Designing a minibinder against phosphopantetheine adenylyltransferase

The target was phosphopantetheine adenylyltransferase from Gammaproteobacteria: MITMIYPGTFDPITNGHLDIINRAAALFPKLIVAVAASPSKKPMFSLAQRLEMVQAATANLTNVEVIAFDGLLAHLILAKNIQGIIRGARTSSDFDYELQLAHLNRLLTNGVESLFFPPSEKWSYVSSTMVREILLHKGDIQKLVPASVFAKISQLA

The starting binder was: SDEEEEEERRQRRRLKRILRSVLKRSGGDNDDEEIPIFAVFRNVRKGSPELLFFLSKRDIRKFLAS

A model of the two together, with the target as the first chain:
């Protein structure tokens, strides 16, 4: 059975992330969505908050498991016997970095490969960074995040 | 070199194993369904990465047959 992993900070999860999760869950028998603690990035939302939002957004997907991790992705991949990595591909400027990351993960995991999912056109410009920027200026993020995520974020205000 | 060519063959086998599961998913048999994904492939001859694009199940099937 093929298990794929989709790692990210998800600060917060967006409709762009959920689009990729839905597409990967339809293509593979099992998907782990792995929420990185990422303390050096100083996330806007706590790890617990980000986990709750991802869990709520994916609750209807029976082949999706949501977990948290801290540290090196390769260690998680080996511990869970993951067969491949899902990455989003937002822009050509990110691509050199993604190539380097794919090579590093291949070396550290005895050859685990990465598949890249370009965003659907509808969500091509949505990112967590954009959502956070809009939140900082008290703007409306309702159209950019899943409905369940919007509800949770609104409760925090 | 022979070691580099063997690694390229190993990568091809790993990618094929992952992509076979896409073709086995139940519910759909539309080969033209859009499933845009791509993978980074080692290219020994070029000495730099190559992008493999799979726009539909048909593209995956062609890759598996190669």
């Amino acid at each position: 059975m093929i298990t794929m992993i989709y790692p990210g900070t998800f600060d917060p999860i967006t409709n762009g992330h959920l689009d990729i999760i839905n597409r990967a869950a339809a293509l593979f028998p099992k998907l782990i969505v792995a929420v990185a603690a990422s303390p050096s990035k100083k996330p806007m939302f706590s790890l617990a908050q980000r986990l709750e939002m991802v869990q709520a957004a994916t609750a209807n997907l029976t082949n999706v498991e949501v977990i948290a991790f801290d540290g090196l992705l390769a260690h998680l991949i080996l511990a869970k016997n993951i067969q491949g990595i899902i990455r989003g591909a937002r822009t050509s400027s990110d691509f050199d970095y993604e190539l380097q990351l794919a090579h590093l993960n291949r070396l550290l995991t005895n050859g685990v490969e990465s598949l890249f999912f370009p965003p659907s056109e509808k969500w091509s410009y949505v990112s967590s960074t954009m959502v956070r920027e809009i939140l900082l200026h008290k703007g409306d993020i309702q159209k950019l995040v899943p409905a369940s995520v919007f509800a949770k974020i609104s409760q925090l205000a | 070199s022979d070691e580099e060519e063997e690694e390229e063959r190993r990568q091809r086998r790993r990618l094929k194993r992952i992509l076979r599961s896409v073709l086995k998913r139940s519910g759909g048999d539309n080969d033209d369904e859009e499933i845009p994904i791509f993978a980074v492939f080692r290219n020994v001859r070029k000495g730099s990465p190559e992008l493999l694009f799979f726009l539909s199940k048909r593209d995956i099937r062609k890759f598996l047959a190669s």

All structures and binding effects here are model predictions, and experiments might show something different.

1. Gln11Asp + Phe38Met was predicted to make the binder far less potent than the starting design, which served as the template. Binder Gln11 had hydrogen-bonded to target Glu113, while binder Phe38 lay against target Ala89, Phe95, Phe116 and Pro118. The variant could not be placed reliably, so neither edit could be singled out.

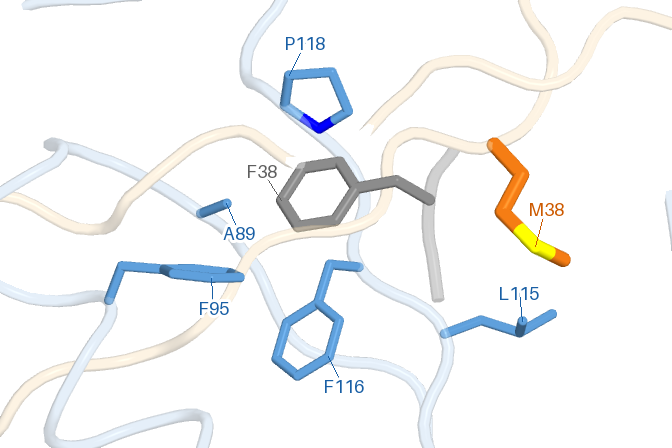
Phe38Met overlaid on the earlier pose, with the old side chain gray, the new one orange, and target Ala89, Phe95, Leu115, Phe116 and Pro118 blue. In every panel, a dashed line is a polar contact in that particular model; some don't hold up in repeat predictions, and the text doesn't count them.

2. Relative to the template, Ile18Gln + Pro49Ala seemed to strongly disfavor the modelled complex. Binder Ile18 had rested on target Met4, Phe28 and Gln83, whereas binder Pro49 only grazed target Leu99. No dependable pose emerged, but a polar amide probably suited the greasy patch under Ile18 poorly.

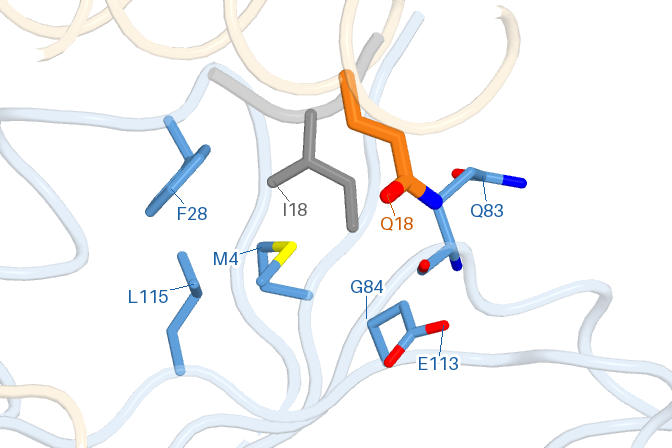
Ile18Gln overlaid on the earlier pose, near target Met4, Phe28, Gln83 and Leu115.

3. For Leu15Ile + Arg25His, the prediction was far weaker binding than the template's. Binder Leu15 had touched target Glu113, and binder Arg25 had hydrogen-bonded to the target backbone at Ala25, Ala26 and Phe28. Histidine may have lacked the reach, though the variant's placement was uncertain.

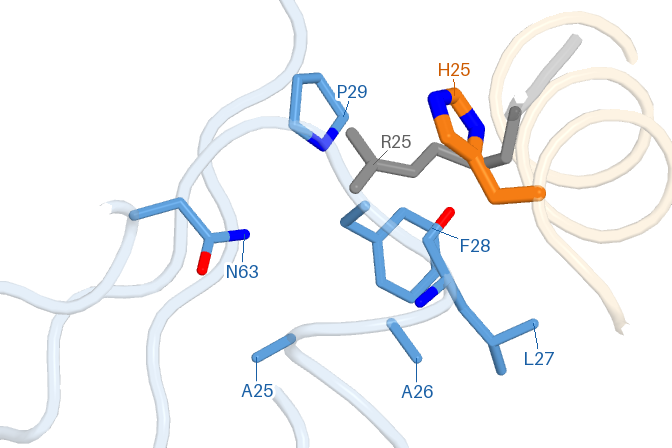
Arg25His with target Ala25, Ala26, Leu27, Phe28 and Pro29.

4. Arg14His + Phe38Leu was expected to leave the binder much less potent than the template, and gave no trustworthy pose. Binder Arg14 had formed a salt bridge with target Glu113 and a hydrogen bond to the target's Gly111 backbone. Losing that charge, the Phe38 ring, or both could explain the drop.

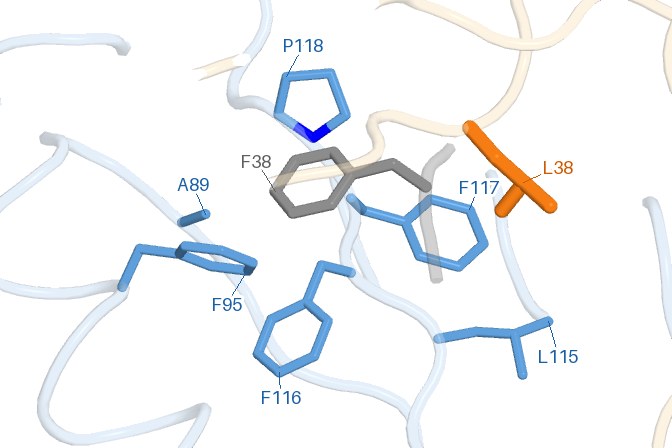
Phe38Leu with target Ala89, Phe95, Phe116 and Pro118.

5. Compared with the template, Ser21Glu + Pro36Gly seemed to favor the modelled complex, and the variant became the new template. Binder Ser21 had touched only target Ile2, while the longer glutamate also reached target Phe28 and Pro29, a plausible source of the gain. Binder Gly36 kept proline's backbone hydrogen bond to target Arg23, and may also have contributed.

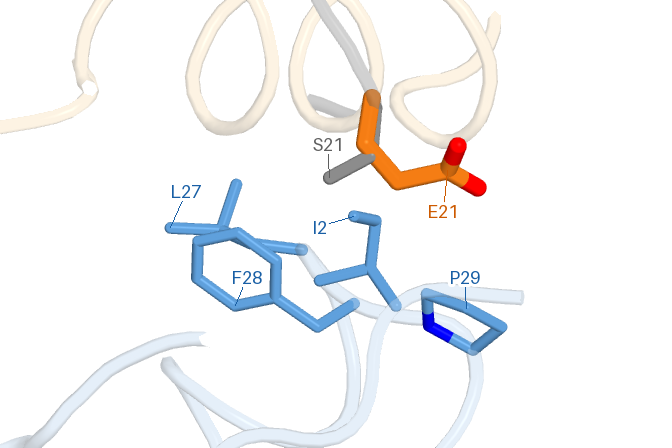
Ser21Glu with target Ile2, Leu27, Phe28 and Pro29.

6. With Val22Tyr + Gly36Val, computed binding fell far below the template's. Binder Val22 had nestled against target Leu27 and Phe28. Tyrosine may have been too bulky there, or valine may have strained the binder backbone beside target Arg23, but there was no reliable structure to check.

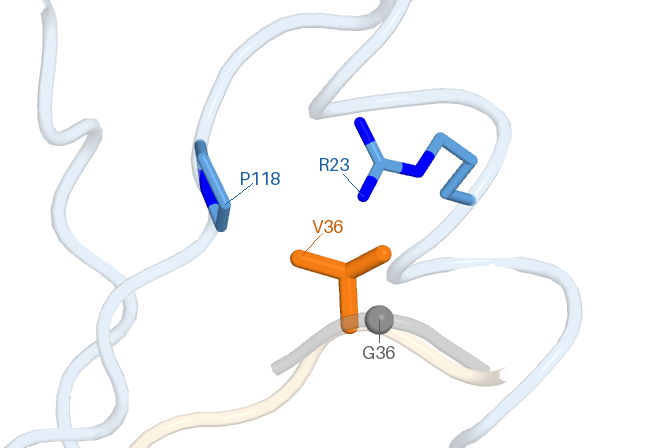
Gly36Val with target Arg23 and Pro118.

7. Arg25Gln + Phe38Leu was predicted to render the binder less potent than the template. Binder Gln25 kept arginine's packing but lost its hydrogen bond to the target's Phe28 backbone. Binder Leu38 still paired with the backbone of target Phe116 but no longer reached target Ala89 or Phe95, suggesting that a ring filled this site better.

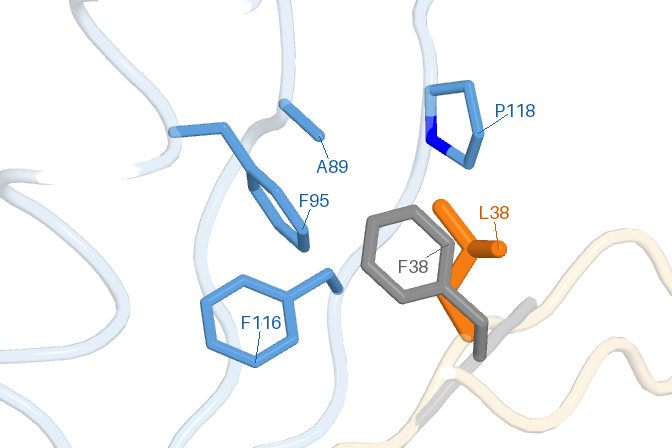
Phe38Leu beside target Ala89, Phe95, Phe116 and Pro118.

8. Against the template, Leu15Ser + Ile35Lys appeared to sharply disfavor the modelled complex, leaving its pose unresolved. Binder Leu15 had leaned on target Glu113, and binder Ile35 on target Leu27. Both edits replaced a hydrophobic side chain with a polar one, probably sacrificing packing.

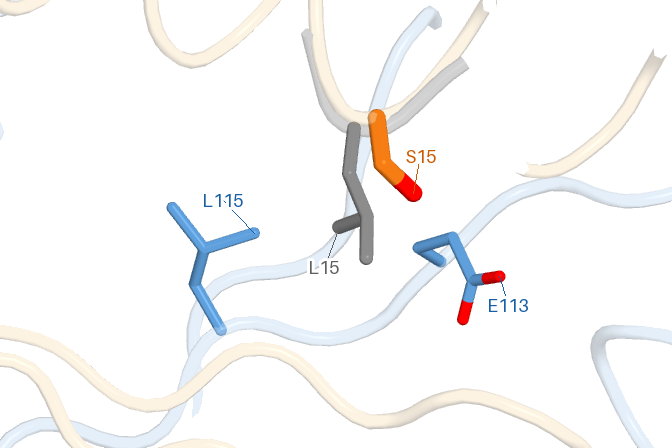
Leu15Ser with target Glu113 and Leu115.

9. For Val40Ala + Arg42Tyr, predicted binding improved over the template, and both edits were carried forward. Binder Val40 had touched target Leu99. Alanine instead met target Phe116, and its backbone hydrogen-bonded to target Arg106 and the Ser114 backbone, perhaps because a smaller side chain let the strands approach. Binder Tyr42 lay on target His103, where arginine had held no lasting contact. Elsewhere, binder Gln11 switched from target Glu113 to Arg106, and binder Ile35 left target Leu27.

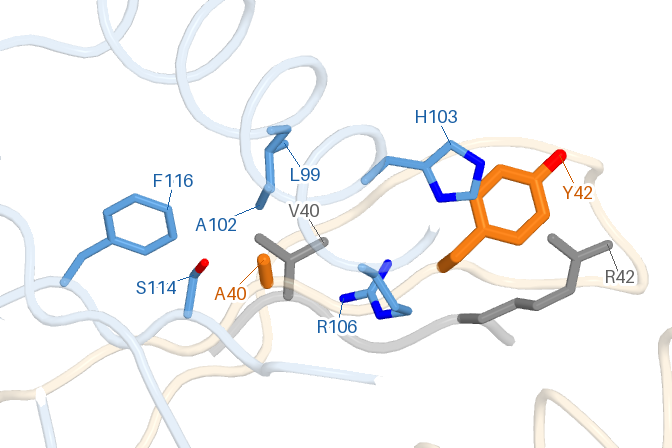
Val40Ala + Arg42Tyr with target Leu99, His103, Arg106, Ser114 and Phe116.

10. Ile18Glu + Ile37Val + Tyr42Phe + Leu51Val was computed to make the binder far less potent than the template, with no credible pose. A charge facing target Met4, Phe28 and the acidic Glu113 was a likely culprit. However, the other edits also trimmed side chains that had touched the target: Ile37 at Phe117, Tyr42 at His103, and Leu51 at Phe95, Leu99 and Phe116.

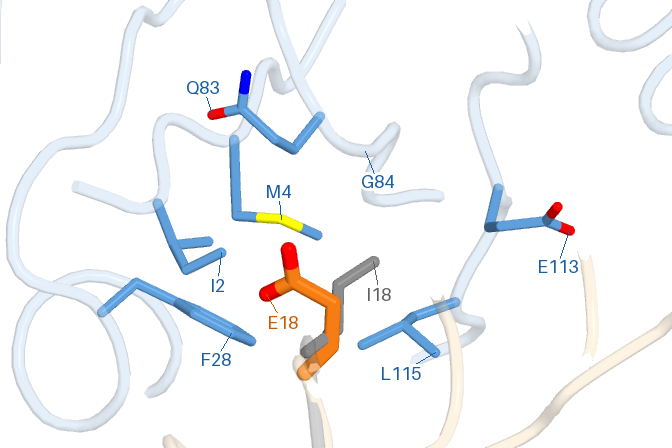
Ile18Glu overlaid on the earlier pose, near target Met4, Phe28, Glu113 and Leu115.

11. Relative to the template, Phe38Tyr + Ala39Leu seemed to strongly disfavor the predicted complex. Binder Tyr38 kept phenylalanine's contacts and added target Pro118, while binder Leu39 pressed on target Leu115, which alanine had only brushed. Binder Gln11 swung back from target Arg106 to Glu113. These contacts did not readily explain so large a loss.

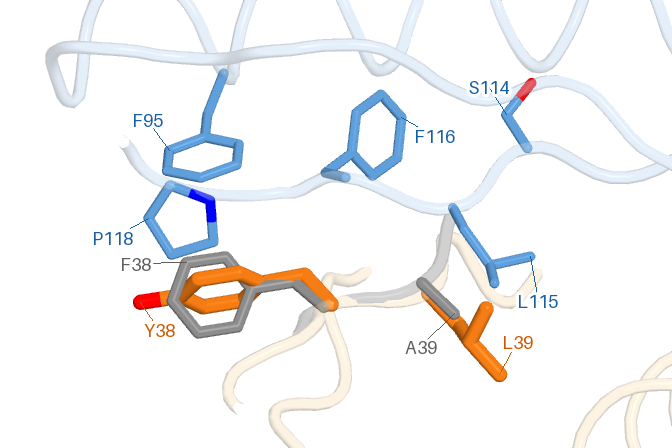
Phe38Tyr + Ala39Leu with target Phe95, Ser114, Leu115, Phe116 and Pro118.

12. With Ile18Leu + Val22Ile + Phe38Tyr + Leu55Lys, predicted binding was stronger, and this variant took over as the template. Binder Leu18 kept target Met4 and Phe28 and traded Glu113 for Ile2 and Leu115, seemingly a better hydrophobic match. Binder Ile22 stayed on target Leu27 and Phe28, binder Tyr38 added target Pro118, and position 55 made no stable contact before or after. No edit could be credited alone, but Tyr38's presence here cast suspicion on Ala39Leu in trial 11.

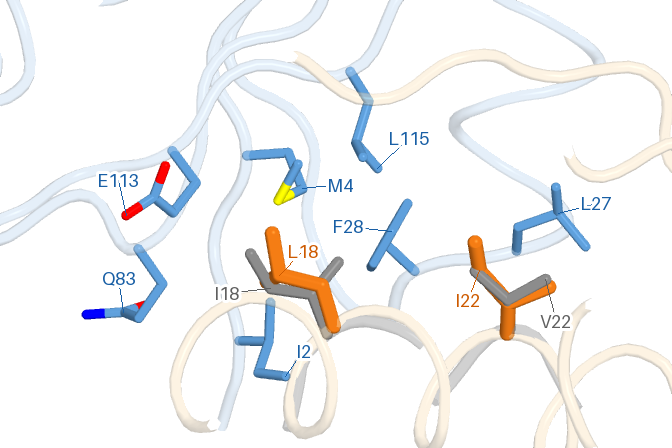
Ile18Leu + Val22Ile with target Ile2, Met4, Leu27, Phe28 and Leu115.

13. Leu15Ile + Glu33Asp was predicted to leave the binder about as potent as the template, which was retained. Binder Ile15 touched target Glu113 as leucine had, and position 33 still had no steady partner on the target. Binder Gln11 lost its hydrogen bond to target Arg106 at no evident cost.

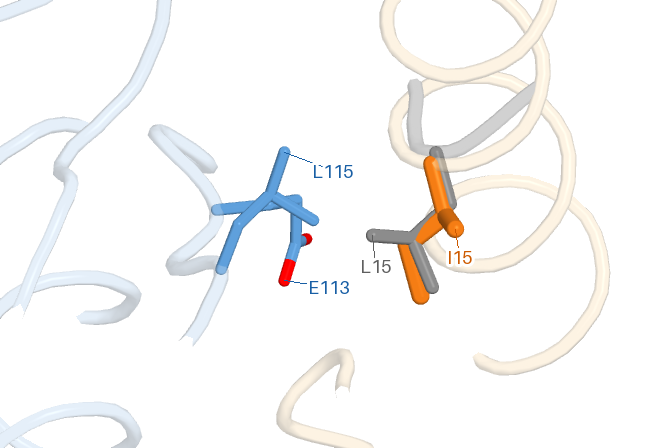
Leu15Ile with target Glu113 and Leu115.

14. Compared with the template, Phe41Lys + Glu50Arg appeared to disfavor the modelled complex. The old residues had only skimmed target Arg106 and Leu99, respectively, and the new ones made no lasting contact. Binder Ile37 gained target Leu115, but binder Ala40 lost its backbone bond to target Ser114. Extra positive charge near target Arg106 may have unsettled the strand.

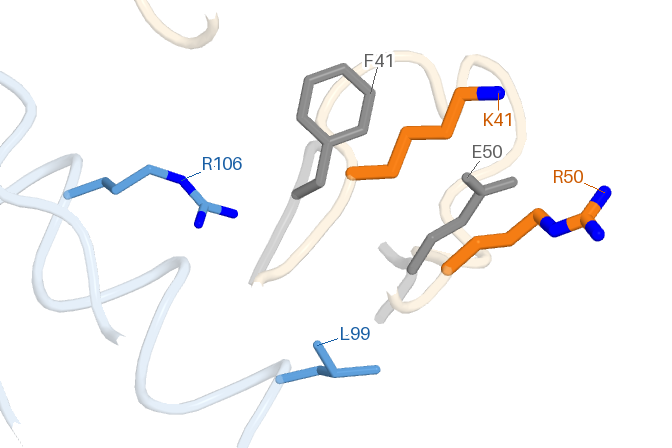
Phe41Lys + Glu50Arg with target Leu99 and Arg106.

15. For Leu15Phe + Ala40Val, the prediction was much weaker binding than the template's. Binder Phe15 added target Leu115, and binder Val40 added target Phe95 and Leu99. Yet the backbone bond to target Ser114 vanished, and binder Arg17 and Leu18 lost target Ile2 and Phe28, respectively. The added bulk may have displaced both strand and helix.

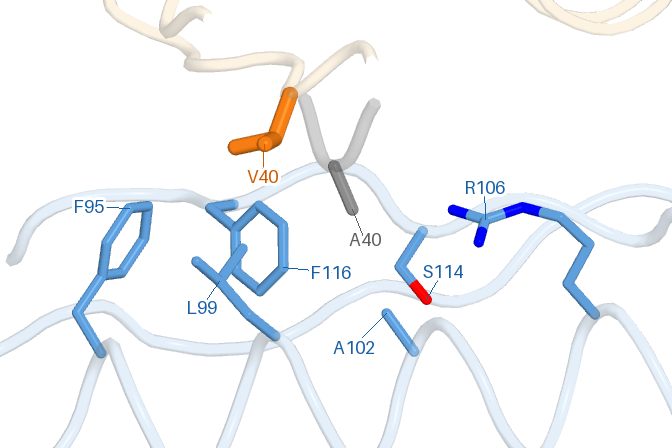
Ala40Val with target Phe95, Leu99, Arg106, Ser114 and Phe116.

16. Arg14Ser + Ala40Val was expected to make the binder less potent than the template. Binder Ser14 hardly reached target Gly111 and Glu113, giving up arginine's hydrogen bond and salt bridge. Binder Val40 again gained target Leu99 and lost the bond to Ser114, supporting the idea that strand pairing needed a small residue here.

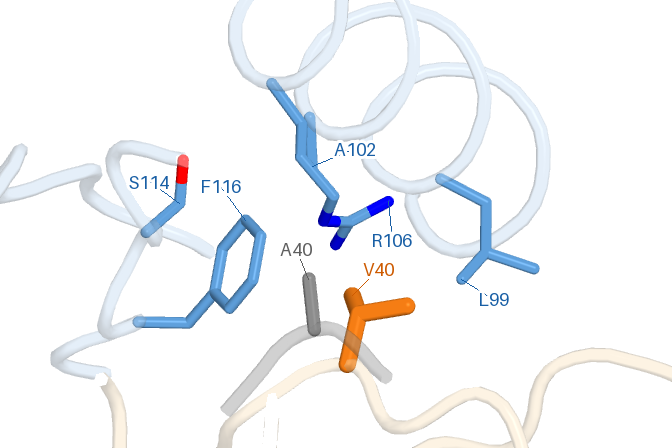
Ala40Val beside target Leu99, Ala102, Arg106, Ser114 and Phe116.

17. Against the template, Arg14Leu + Leu18Tyr + Glu21Phe + Ile37Leu seemed to heavily disfavor the computed complex. Binder Leu14 could not form the salt bridge to target Glu113. Binder Tyr18, perhaps too large for its site, left target Ile2 and Phe28 and hydrogen-bonded to the target's Gln83 backbone. Binder Phe21 and Leu37 kept their predecessors' partners, but binder Ala40 lost its bond to target Ser114.

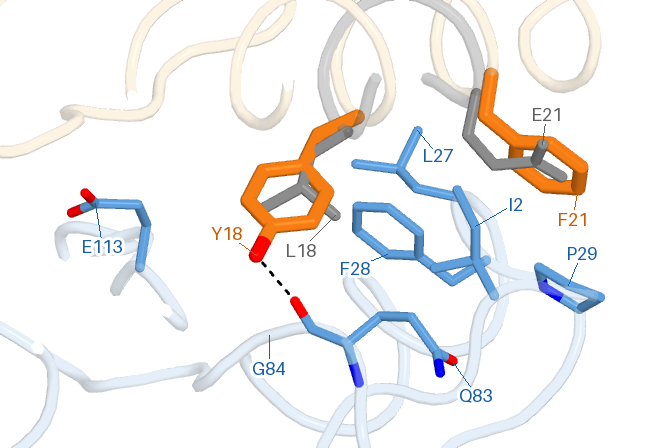
Leu18Tyr + Glu21Phe with target Ile2, Phe28, Pro29, Gln83, Gly84 and Glu113.

18. With Gln11Glu + Glu21Asp, predicted binding dropped far below the template's. Binder Glu11 turned a hydrogen bond with target Arg106 into a salt bridge but sat close to target Glu113, where repulsion may have outweighed the gain. The shorter binder Asp21 no longer reached target Pro29, and binder Leu15 slipped off target Glu113.

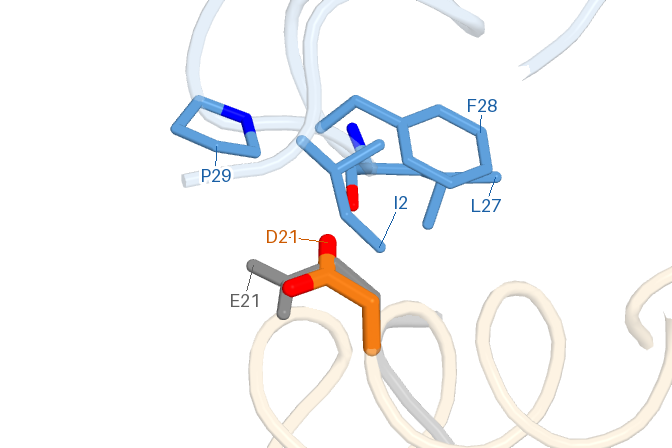
Glu21Asp with target Ile2, Leu27, Phe28 and Pro29.

The best design came from trial 12 and was predicted to bind far better than the start. It carried Ile18Leu + Ser21Glu + Val22Ile + Pro36Gly + Phe38Tyr + Val40Ala + Arg42Tyr + Leu55Lys.

Its sequence was: SDEEEEEERRQRRRLKRLLREILKRSGGDNDDEEIGIYAAFYNVRKGSPELLFFKSKRDIRKFLAS

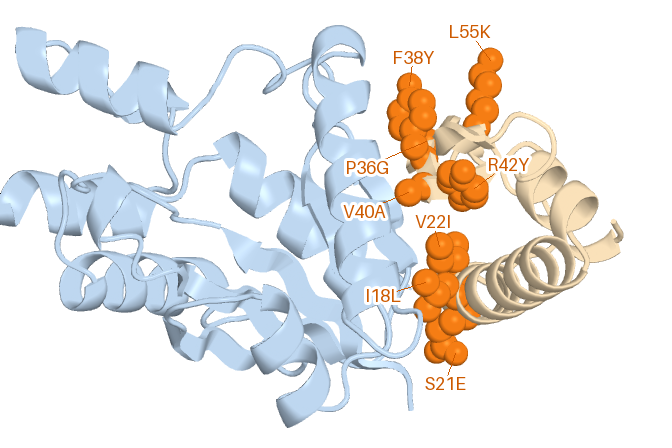
The whole final complex, with the target pale blue, the binder pale orange and side chains that differ from the start as orange spheres.

Along the binder's helix, the predictions favored medium-sized aliphatic residues at 18 and 22, covering the hydrophobic patch of target Ile2, Met4, Leu27, Phe28 and Leu115. Long side chains, such as binder Glu21 and Arg25, extended that cover to target Pro29. Near target Glu113, they favored arginine at binder position 14, leucine or isoleucine at 15, and neutral glutamine at 11.

Along the binder's strands, they favored backbone pairing with target Ser114 and Phe116, with an aromatic ring at binder position 38 and small residues at 39 and 40. Binder Ile37 on target Phe117, binder Tyr42 on target His103, and binder Leu51 on target Phe95, Leu99 and Phe116 completed the packing.

Because edits always came in groups, the warnings remain inferences. In the binder, the predictions argued against an acid at 11, losing the positive charge at 14, polar or bulky residues at 18, shorter side chains at 21 and 25, added bulk at 39 or 40, and new positive charge at 41 and 50.